# Reading mutations in a nanobody against PqqD

The target is coenzyme PQQ synthesis protein D (PqqD) from Actinomycetes: MVTFAARVILTETEHGTVLLDERTGRYWITNDTATTVLRSFAEGGTVLDAASALCESNPGLDMNDAERDVTALLDQLRHGGLVLS

The starting nanobody is: QVQLVEYGGGSVQAGGYLRLSCVASGSIVERYTMGWYRQAPGKERELVASILRDGIIIYADSVKGRFTISRDNAKNTVYLQMNSLKPEDTAVYYCAAIDPDYGDIDYWGQGTQVTVSS

Folding the sequences together gives this model.
Amino acid sequence: MVTFAARVILTETEHGTVLLDERTGRYWITNDTATTVLRSFAEGGTVLDAASALCESNPGLDMNDAERDVTALLDQLRHGGLVLS
Amino acid sequence: QVQLVEYGGGSVQAGGYLRLSCVASGSIVERYTMGWYRQAPGKERELVASILRDGIIIYADSVKGRFTISRDNAKNTVYLQMNSLKPEDTAVYYCAAIDPDYGDIDYWGQGTQVTVSS
């Protein structure tokens, strides 16, 4: 299960999702494809759920490739301290 | 083994433009998460922009609207277009790749200096 740090606020925009760290005021801007993944996590989804959502919105995307991309996004968020464990 | 080589650094005046290129060994840009990081003197290395295989893109707030990451899989190259440069953008810029088969393993280039004078 993916758990965001409590200080992180996700805001969907017409161009993607913004991740705000309320403690530092720093933020990161992501695109529409990232919104698909981040929305799934915010709703309690797993890596597999997020990867399935990517495949549904991108016909022809292989499930194994989608899982790798979701995992890569999580790794970047963990390095930034935005996701716990 | 992944090898990354950065090109395009240099000195420009504030308001100027630079385009960085990162040429990777083999056909790995298509298969890896690619990113640009930078490190100013006395500061920690920070994410500037990244692009994942499926088109997920992330930008740091400090470069919002000014920098654009892109890639050309046929040339195995990742680009960073840097517009409206500010003195605060002065740093060594590093290309990075995360090998999806090895998890959190980061591959780094040697870095290219970008200097923006006021």
């Amino acid at each position: 299960m993916v758990t965001f740090a409590a200080r992180v606020i996700l805001t969907e925009t017409e161009h993607g999702t913004v991740l705000l760290d309320e403690r530092t005021g720093r933020y990161w801007i992501t695109n529409d494809t990232a919104t698909t993944v981040l929305r799934s996590f915010a709703e309690g989804g797993t890596v597999l759920d997020a990867a399935s959502a990517l495949c549904e919105s991108n016909p022809g995307l292989d499930m194994n490739d989608a899982e790798r991309d979701v995992t890569a996004l999580l790794d970047q968020l963990r390095h930034g301290g935005l996701v716990l464990s | 083994q992944v090898q990354l080589v950065e090109y395009g650094g240099g000195s420009v005046q504030a308001g100027g433009y630079l385009r960085l290129s990162c040429v990777a060994s083999g056909s790995i840009v298509e298969r890896y998460t690619m990113g640009w990081y930078r490190q100013a003197p006395g500061k920690e290395r920070e994410l500037v922009a990244s692009i994942l295989r499926d088109g997920i893109i992330i930008y740091a707030d400090s470069v919002k609207g000014r920098f654009t990451i892109s890639r050309d899989n046929a040339k195995n190259t990742v680009y960073l277009q840097m517009n409206s440069l500010k003195p605060e953008d002065t740093a060594v810029y590093y290309c990075a790749a995360i090998d999806p088969d090895y998890g959190d393993i980061d591959y780094w280039g040697q870095g290219t200096q970008v200097t923006v004078s006021s």

The site combines a target strand, including Tyr27 to Thr30, with helical surface that includes Asp65, Asp69, Ala72, Leu73 and Gln76. The nanobody approaches mainly through CDR2. Numbering is sequential along each chain and follows no antibody scheme.

All structures and outcomes here come from a structure prediction model, and real binding may differ. Each variant is built on and compared with the reference, the best design up to that point.

## Leu52→Tyr

Leu52 in CDR2 rests against the target's Ala72 and Leu73. What does a tyrosine do here?

Prediction: The variant ranks higher and becomes the reference. Tyr52 keeps both contacts, reaches the target's Asp69 and hydrogen-bonds to its Gln76. A ring with a polar tip probably suits this partly hydrophobic, partly polar patch.

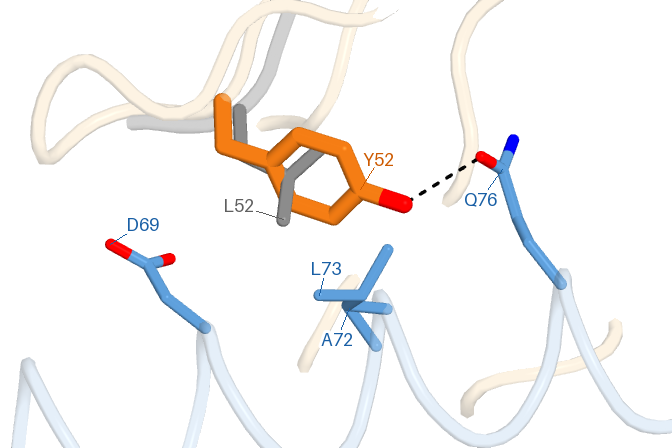
Leu52→Tyr beside Asp69, Ala72, Leu73 and Gln76, with the old side chain gray, the new one orange and target residues blue. These views use one predicted model apiece and draw its polar contacts as dashes; the text goes by what most predictions agree on, which may be fewer bonds.

## Asp54→Leu

Asp54 in CDR2 touches the target's Leu61 and Asp69, hydrogen-bonding to the latter through backbone despite their like charges. How does leucine compare?

Prediction: Predicted affinity rises sharply, and Leu54 joins the reference. It keeps those contacts and adds the target's Asp65 and Ala66, while the nanobody's Arg53 gains a backbone hydrogen bond with Asp69. Relief of charge repulsion is the likely main cause.

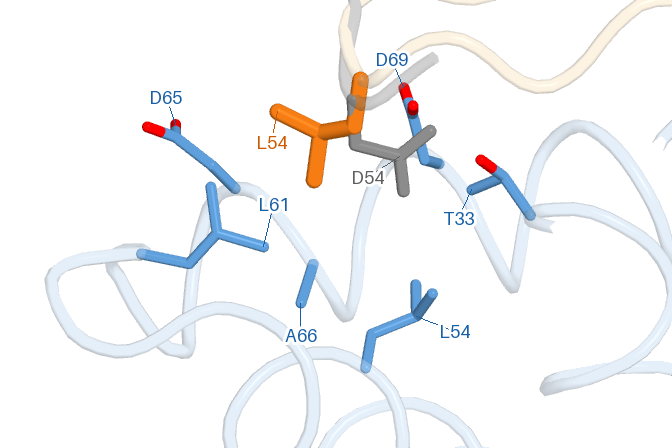
Asp54→Leu near the target's Leu61, Asp65, Ala66 and Asp69.

## Leu54→Thr

Leu54 now lies against the target's Leu61, Asp65, Ala66 and Asp69. What happens with a smaller, polar threonine?

Prediction: The ranking holds about level, and leucine stays. Thr54 loses Asp65 and Ala66 but makes another hydrogen bond to Asp69. Leucine's extra packing appears dispensable.

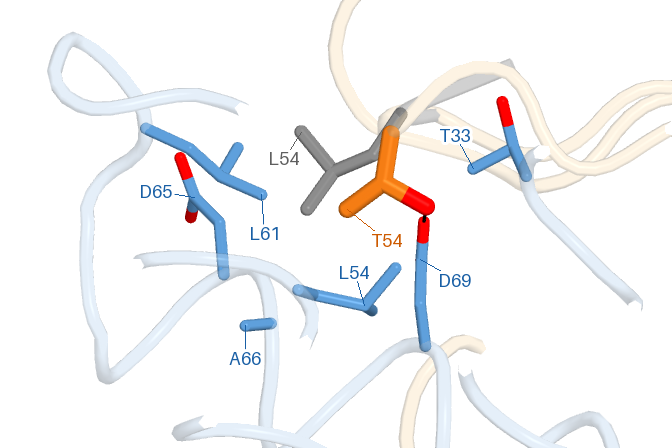
Leu54→Thr with the target's Leu61, Asp65, Ala66 and Asp69.

## Gly103→Asp

Gly103 in CDR3 only grazes the target's Asp75. What follows from placing an acid here?

Prediction: Expected affinity is essentially unchanged, so glycine remains. Asp103 forms a salt bridge with the target's Arg78 but sits near the like charge of Asp75, and the two effects may cancel. New hydrogen bonds from the nanobody's Tyr37 and Ser50 to the target's Gln76 bring no evident gain.

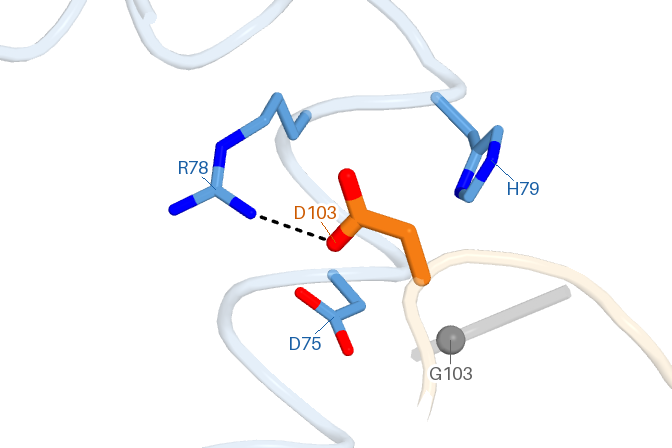
Gly103→Asp near the target's Asp75, Arg78 and His79.

## Tyr59→Arg

Tyr59 in CDR2 pairs with the target's Ile29 through a backbone-to-backbone hydrogen bond. How does arginine fare?

Prediction: This variant is expected to be a weaker binder and is set aside. The backbone bond survives, so the contacts do not explain the drop.

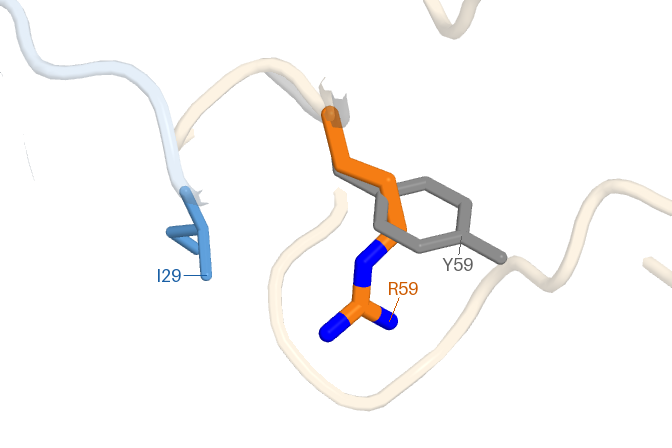
Tyr59→Arg beside the target's Ile29.

## Ser50→Pro

Ser50 in CDR2 makes only slight contact with the target's Gln76 in the reference. What is the effect of proline?

Prediction: The variant ranks far lower and is discarded. The model cannot place it on the target with confidence. Proline restricts the backbone and lacks an amide hydrogen, so it may distort the strand leading into CDR2.

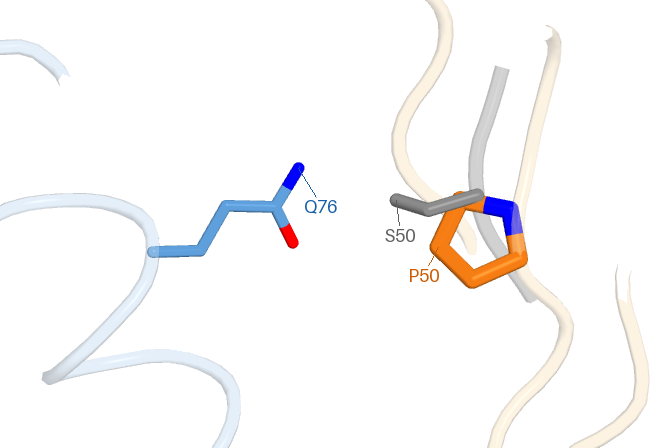
Ser50→Pro with the target's Gln76.

## Leu54→Val

Leu54 spans the target's Leu61, Asp65, Ala66 and Asp69. Does shortening it to valine matter?

Prediction: Predicted affinity hardly moves, and the reference stands. Val54 gives up Ala66 but keeps the other contacts, including the backbone hydrogen bond. A smaller uncharged residue seems sufficient.

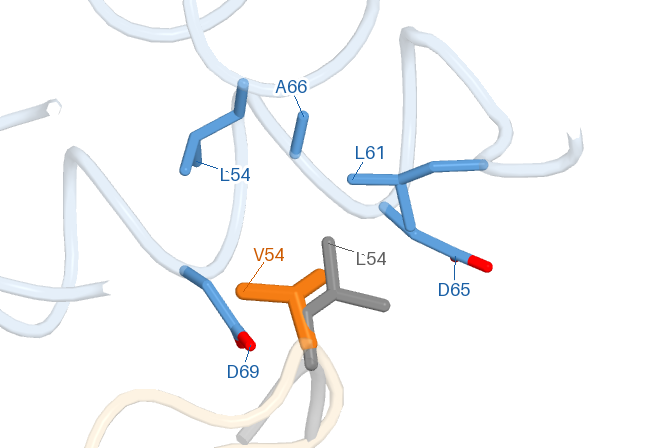
Leu54→Val near the target's Leu61, Asp65, Ala66 and Asp69.

## Ser50→Asn

Ser50 sits just within reach of the target's Gln76. How does the longer asparagine compare?

Prediction: It underperforms in silico, so serine stays. Asn50 hydrogen-bonds to Gln76, and the nanobody's Ile56 and Ile58 gain contact with the target's Leu73. These additions do not account for the loss, though the larger side chain may fit poorly.

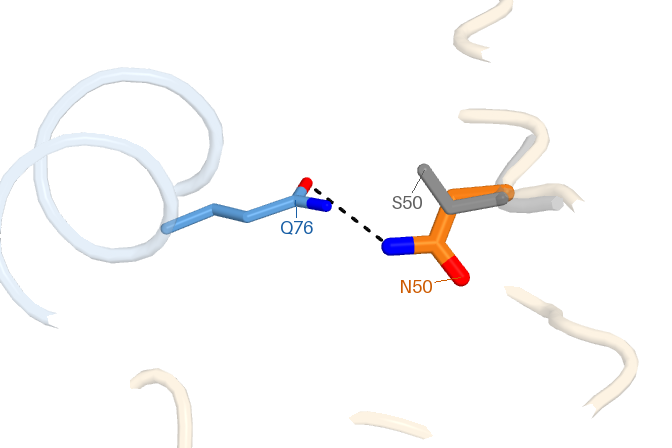
Ser50→Asn beside the target's Gln76.

## Gly103→His

Gly103 has no side chain and merely brushes the target's Asp75. What does histidine change?

Prediction: The variant ranks about the same and is not kept. His103 touches the target's Thr71 and Asp75 and hydrogen-bonds to the latter. Contacts at this edge of the site may be worth little.

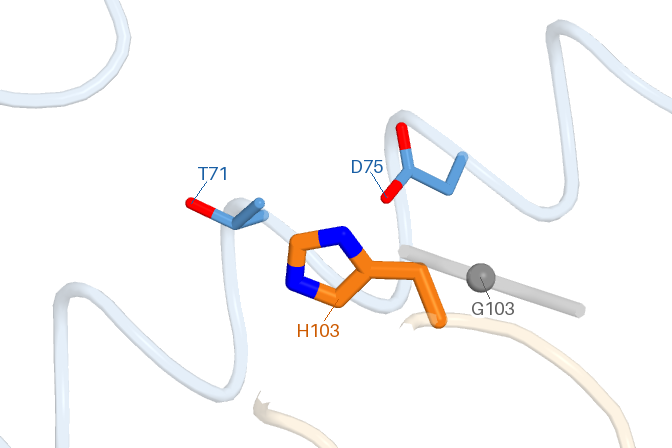
Gly103→His with the target's Thr71 and Asp75.

## Glu30→Asp and Asp101→Ser

Glu30 in CDR1 has no lasting target contact, and Asp101 in CDR3 skims the target's Thr71 and Asp75. What happens when both are mutated?

Prediction: Expected affinity stays about level, and neither mutation is carried forward. Neither new residue holds a contact with the target, consistent with both positions being peripheral.

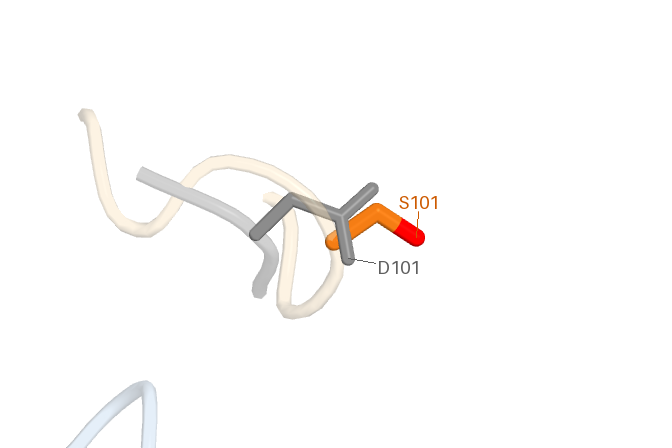
Asp101→Ser, with no target residue close enough to be drawn.

## Leu54→Gly

Leu54 contacts the target's Leu61, Asp65, Ala66 and Asp69. What if its side chain is removed altogether?

Prediction: The variant performs much like the reference in silico, and leucine is retained. Gly54 loses the packing but makes backbone hydrogen bonds with the target's Asn58 and Asp69, while the nanobody's Arg53 loses its own to Asp69. With threonine, valine and glycine all matching leucine, the earlier gain probably came from removing aspartate.

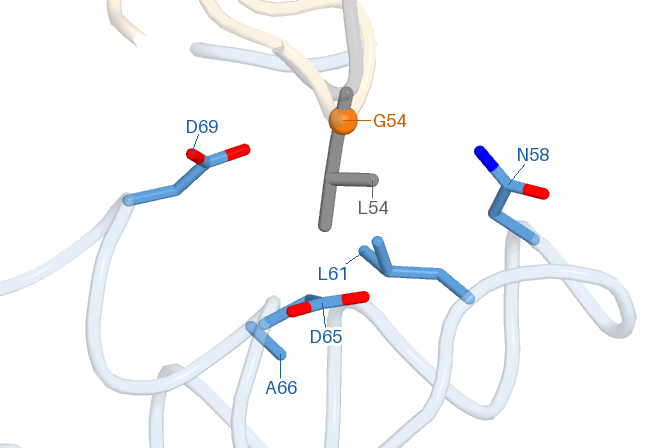
Leu54→Gly near the target's Asn58, Leu61, Asp65, Ala66 and Asp69.

## Ile28→Asp and Tyr102→Pro

Ile28 in CDR1 makes no consistent target contact, and Tyr102 in CDR3 lightly touches the target's Asp75. How does this pair of mutations fare?

Prediction: The variant is expected to be a stronger binder, and both mutations enter the reference. Asp28 stays clear of the target and Pro102 still only grazes Asp75. Elsewhere, the nanobody's Ser50 hydrogen-bonds to the target's Gln76, and its Arg31 nears the like-charged target Arg68. These contacts offer no clear explanation. Proline might stiffen CDR3, but neither mutation is tested alone.

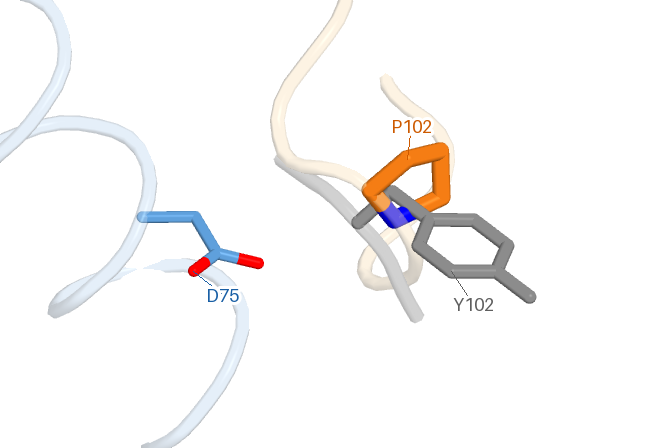
Tyr102→Pro beside the target's Asp75.

## Tyr59→Ile

Tyr59 still pairs with the backbone of the target's Ile29. How does hydrophobic, branched isoleucine compare?

Prediction: Predicted affinity falls, and tyrosine stays. The backbone bond persists, though the nanobody's Arg53 no longer packs against the target's Asp65. Hydrophobicity alone seems insufficient to replace tyrosine.

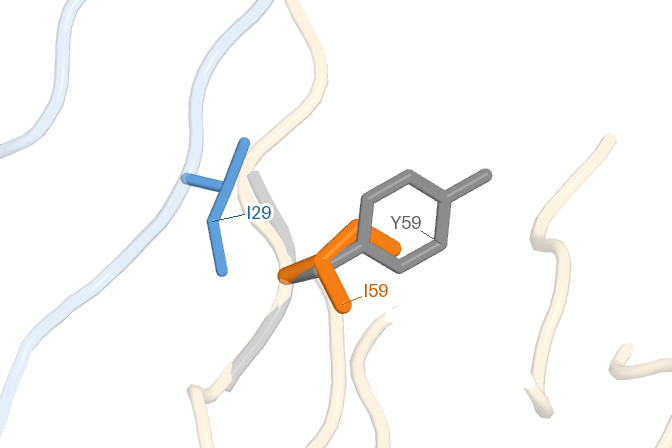
Tyr59→Ile with the target's Ile29.

## Leu54→Phe and Tyr59→Leu

Leu54 touches the target's Leu61, Asp65, Ala66 and Asp69, while Tyr59 bonds to its Ile29. What do phenylalanine and leucine do together?

Prediction: The variant ranks much lower and is dropped. Both backbone bonds remain, but Phe54 loses Ala66 and the nanobody's Arg53 loses its packing on Asp65. Earlier results make the loss of Tyr59 a suspect, although the bulk of Phe54 may also contribute.

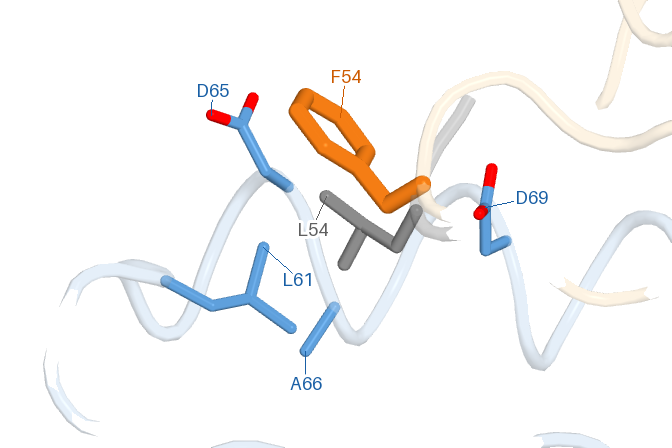
Leu54→Phe near the target's Leu61, Asp65, Ala66 and Asp69.

## Tyr59→Asn

Tyr59's steady link to the target is its backbone bond with Ile29. What does a small, polar asparagine do?

Prediction: It underperforms in silico and is not adopted, again with the backbone bond intact. Charged, hydrophobic and polar replacements all fall short, suggesting that tyrosine supports this strand in a way the contacts do not reveal.

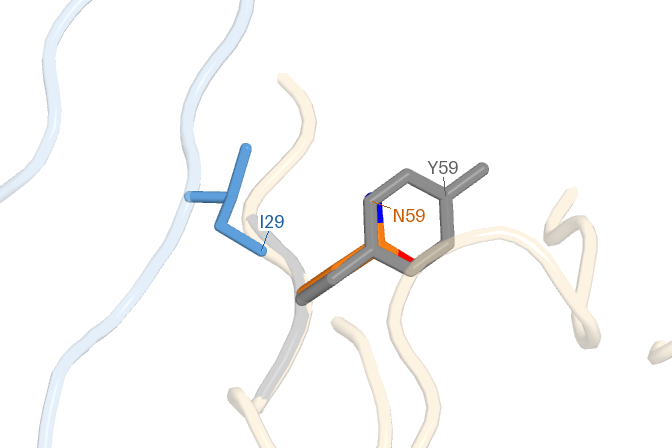
Tyr59→Asn beside the target's Ile29.

## Tyr52→Leu

Tyr52 lies against the target's Asp69, Ala72 and Leu73 and hydrogen-bonds to its Gln76. What happens on returning to leucine?

Prediction: The variant ranks lower, so Tyr52 remains. Leu52 touches the same three residues but cannot make the hydrogen bond, and added packing by the nanobody's Ile56 and Ile58 does not compensate. This supports a role for tyrosine's hydroxyl, perhaps along with its ring.

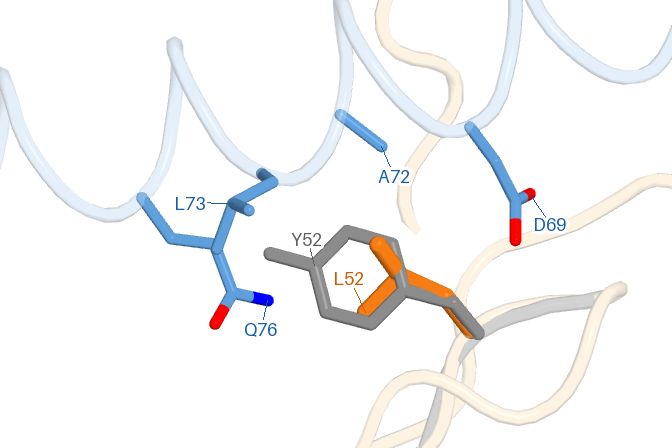
Tyr52→Leu with the target's Asp69, Ala72, Leu73 and Gln76.

## The resulting design

The best design carries Ile28→Asp, Leu52→Tyr, Asp54→Leu and Tyr102→Pro. It ranks far higher than the start, and its modelled interface is confident.

Its sequence is: QVQLVEYGGGSVQAGGYLRLSCVASGSDVERYTMGWYRQAPGKERELVASIYRLGIIIYADSVKGRFTISRDNAKNTVYLQMNSLKPEDTAVYYCAAIDPDPGDIDYWGQGTQVTVSS

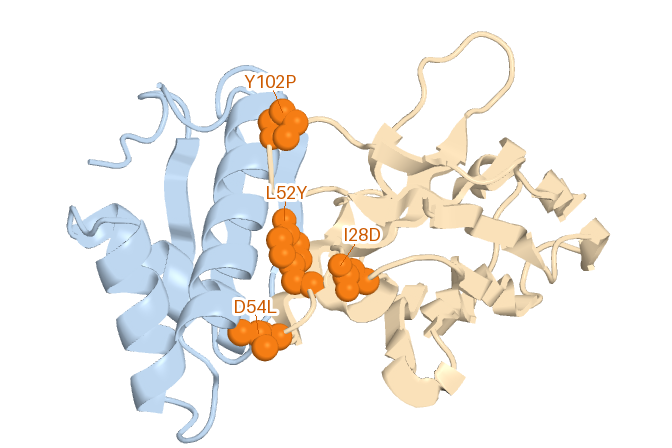
The whole final complex, with the target pale blue, the nanobody pale orange and side chains that differ from the start as orange spheres.

## What PqqD wants from a binder

The predictions favor an interface carried by CDR2 and nearby framework. The nanobody's Ile57, Tyr59 and Asp61 pair through backbone with the target's Asn31, Ile29 and Tyr27. Its Ile56 covers the target's Thr33 and Ala34, and its Ile58 covers Trp28 and Thr30. Salt bridges join the nanobody's Arg53 to the target's Asp65, and its Glu46 and Asp61 to the target's Arg26. Of these nanobody positions, only 59 is tested by mutation.

On the nanobody, the predictions favor tyrosine at 52 to pack on the helix and reach the target's Gln76, an uncharged residue of small or moderate size at 54, serine at 50 and tyrosine at 59. Asp28 and Pro102 are favored as a pair, while added contacts at 103 bring no clear benefit. They argue against aspartate at 54 beside the target's Asp69, proline or asparagine at 50, and replacing either Tyr52 or Tyr59.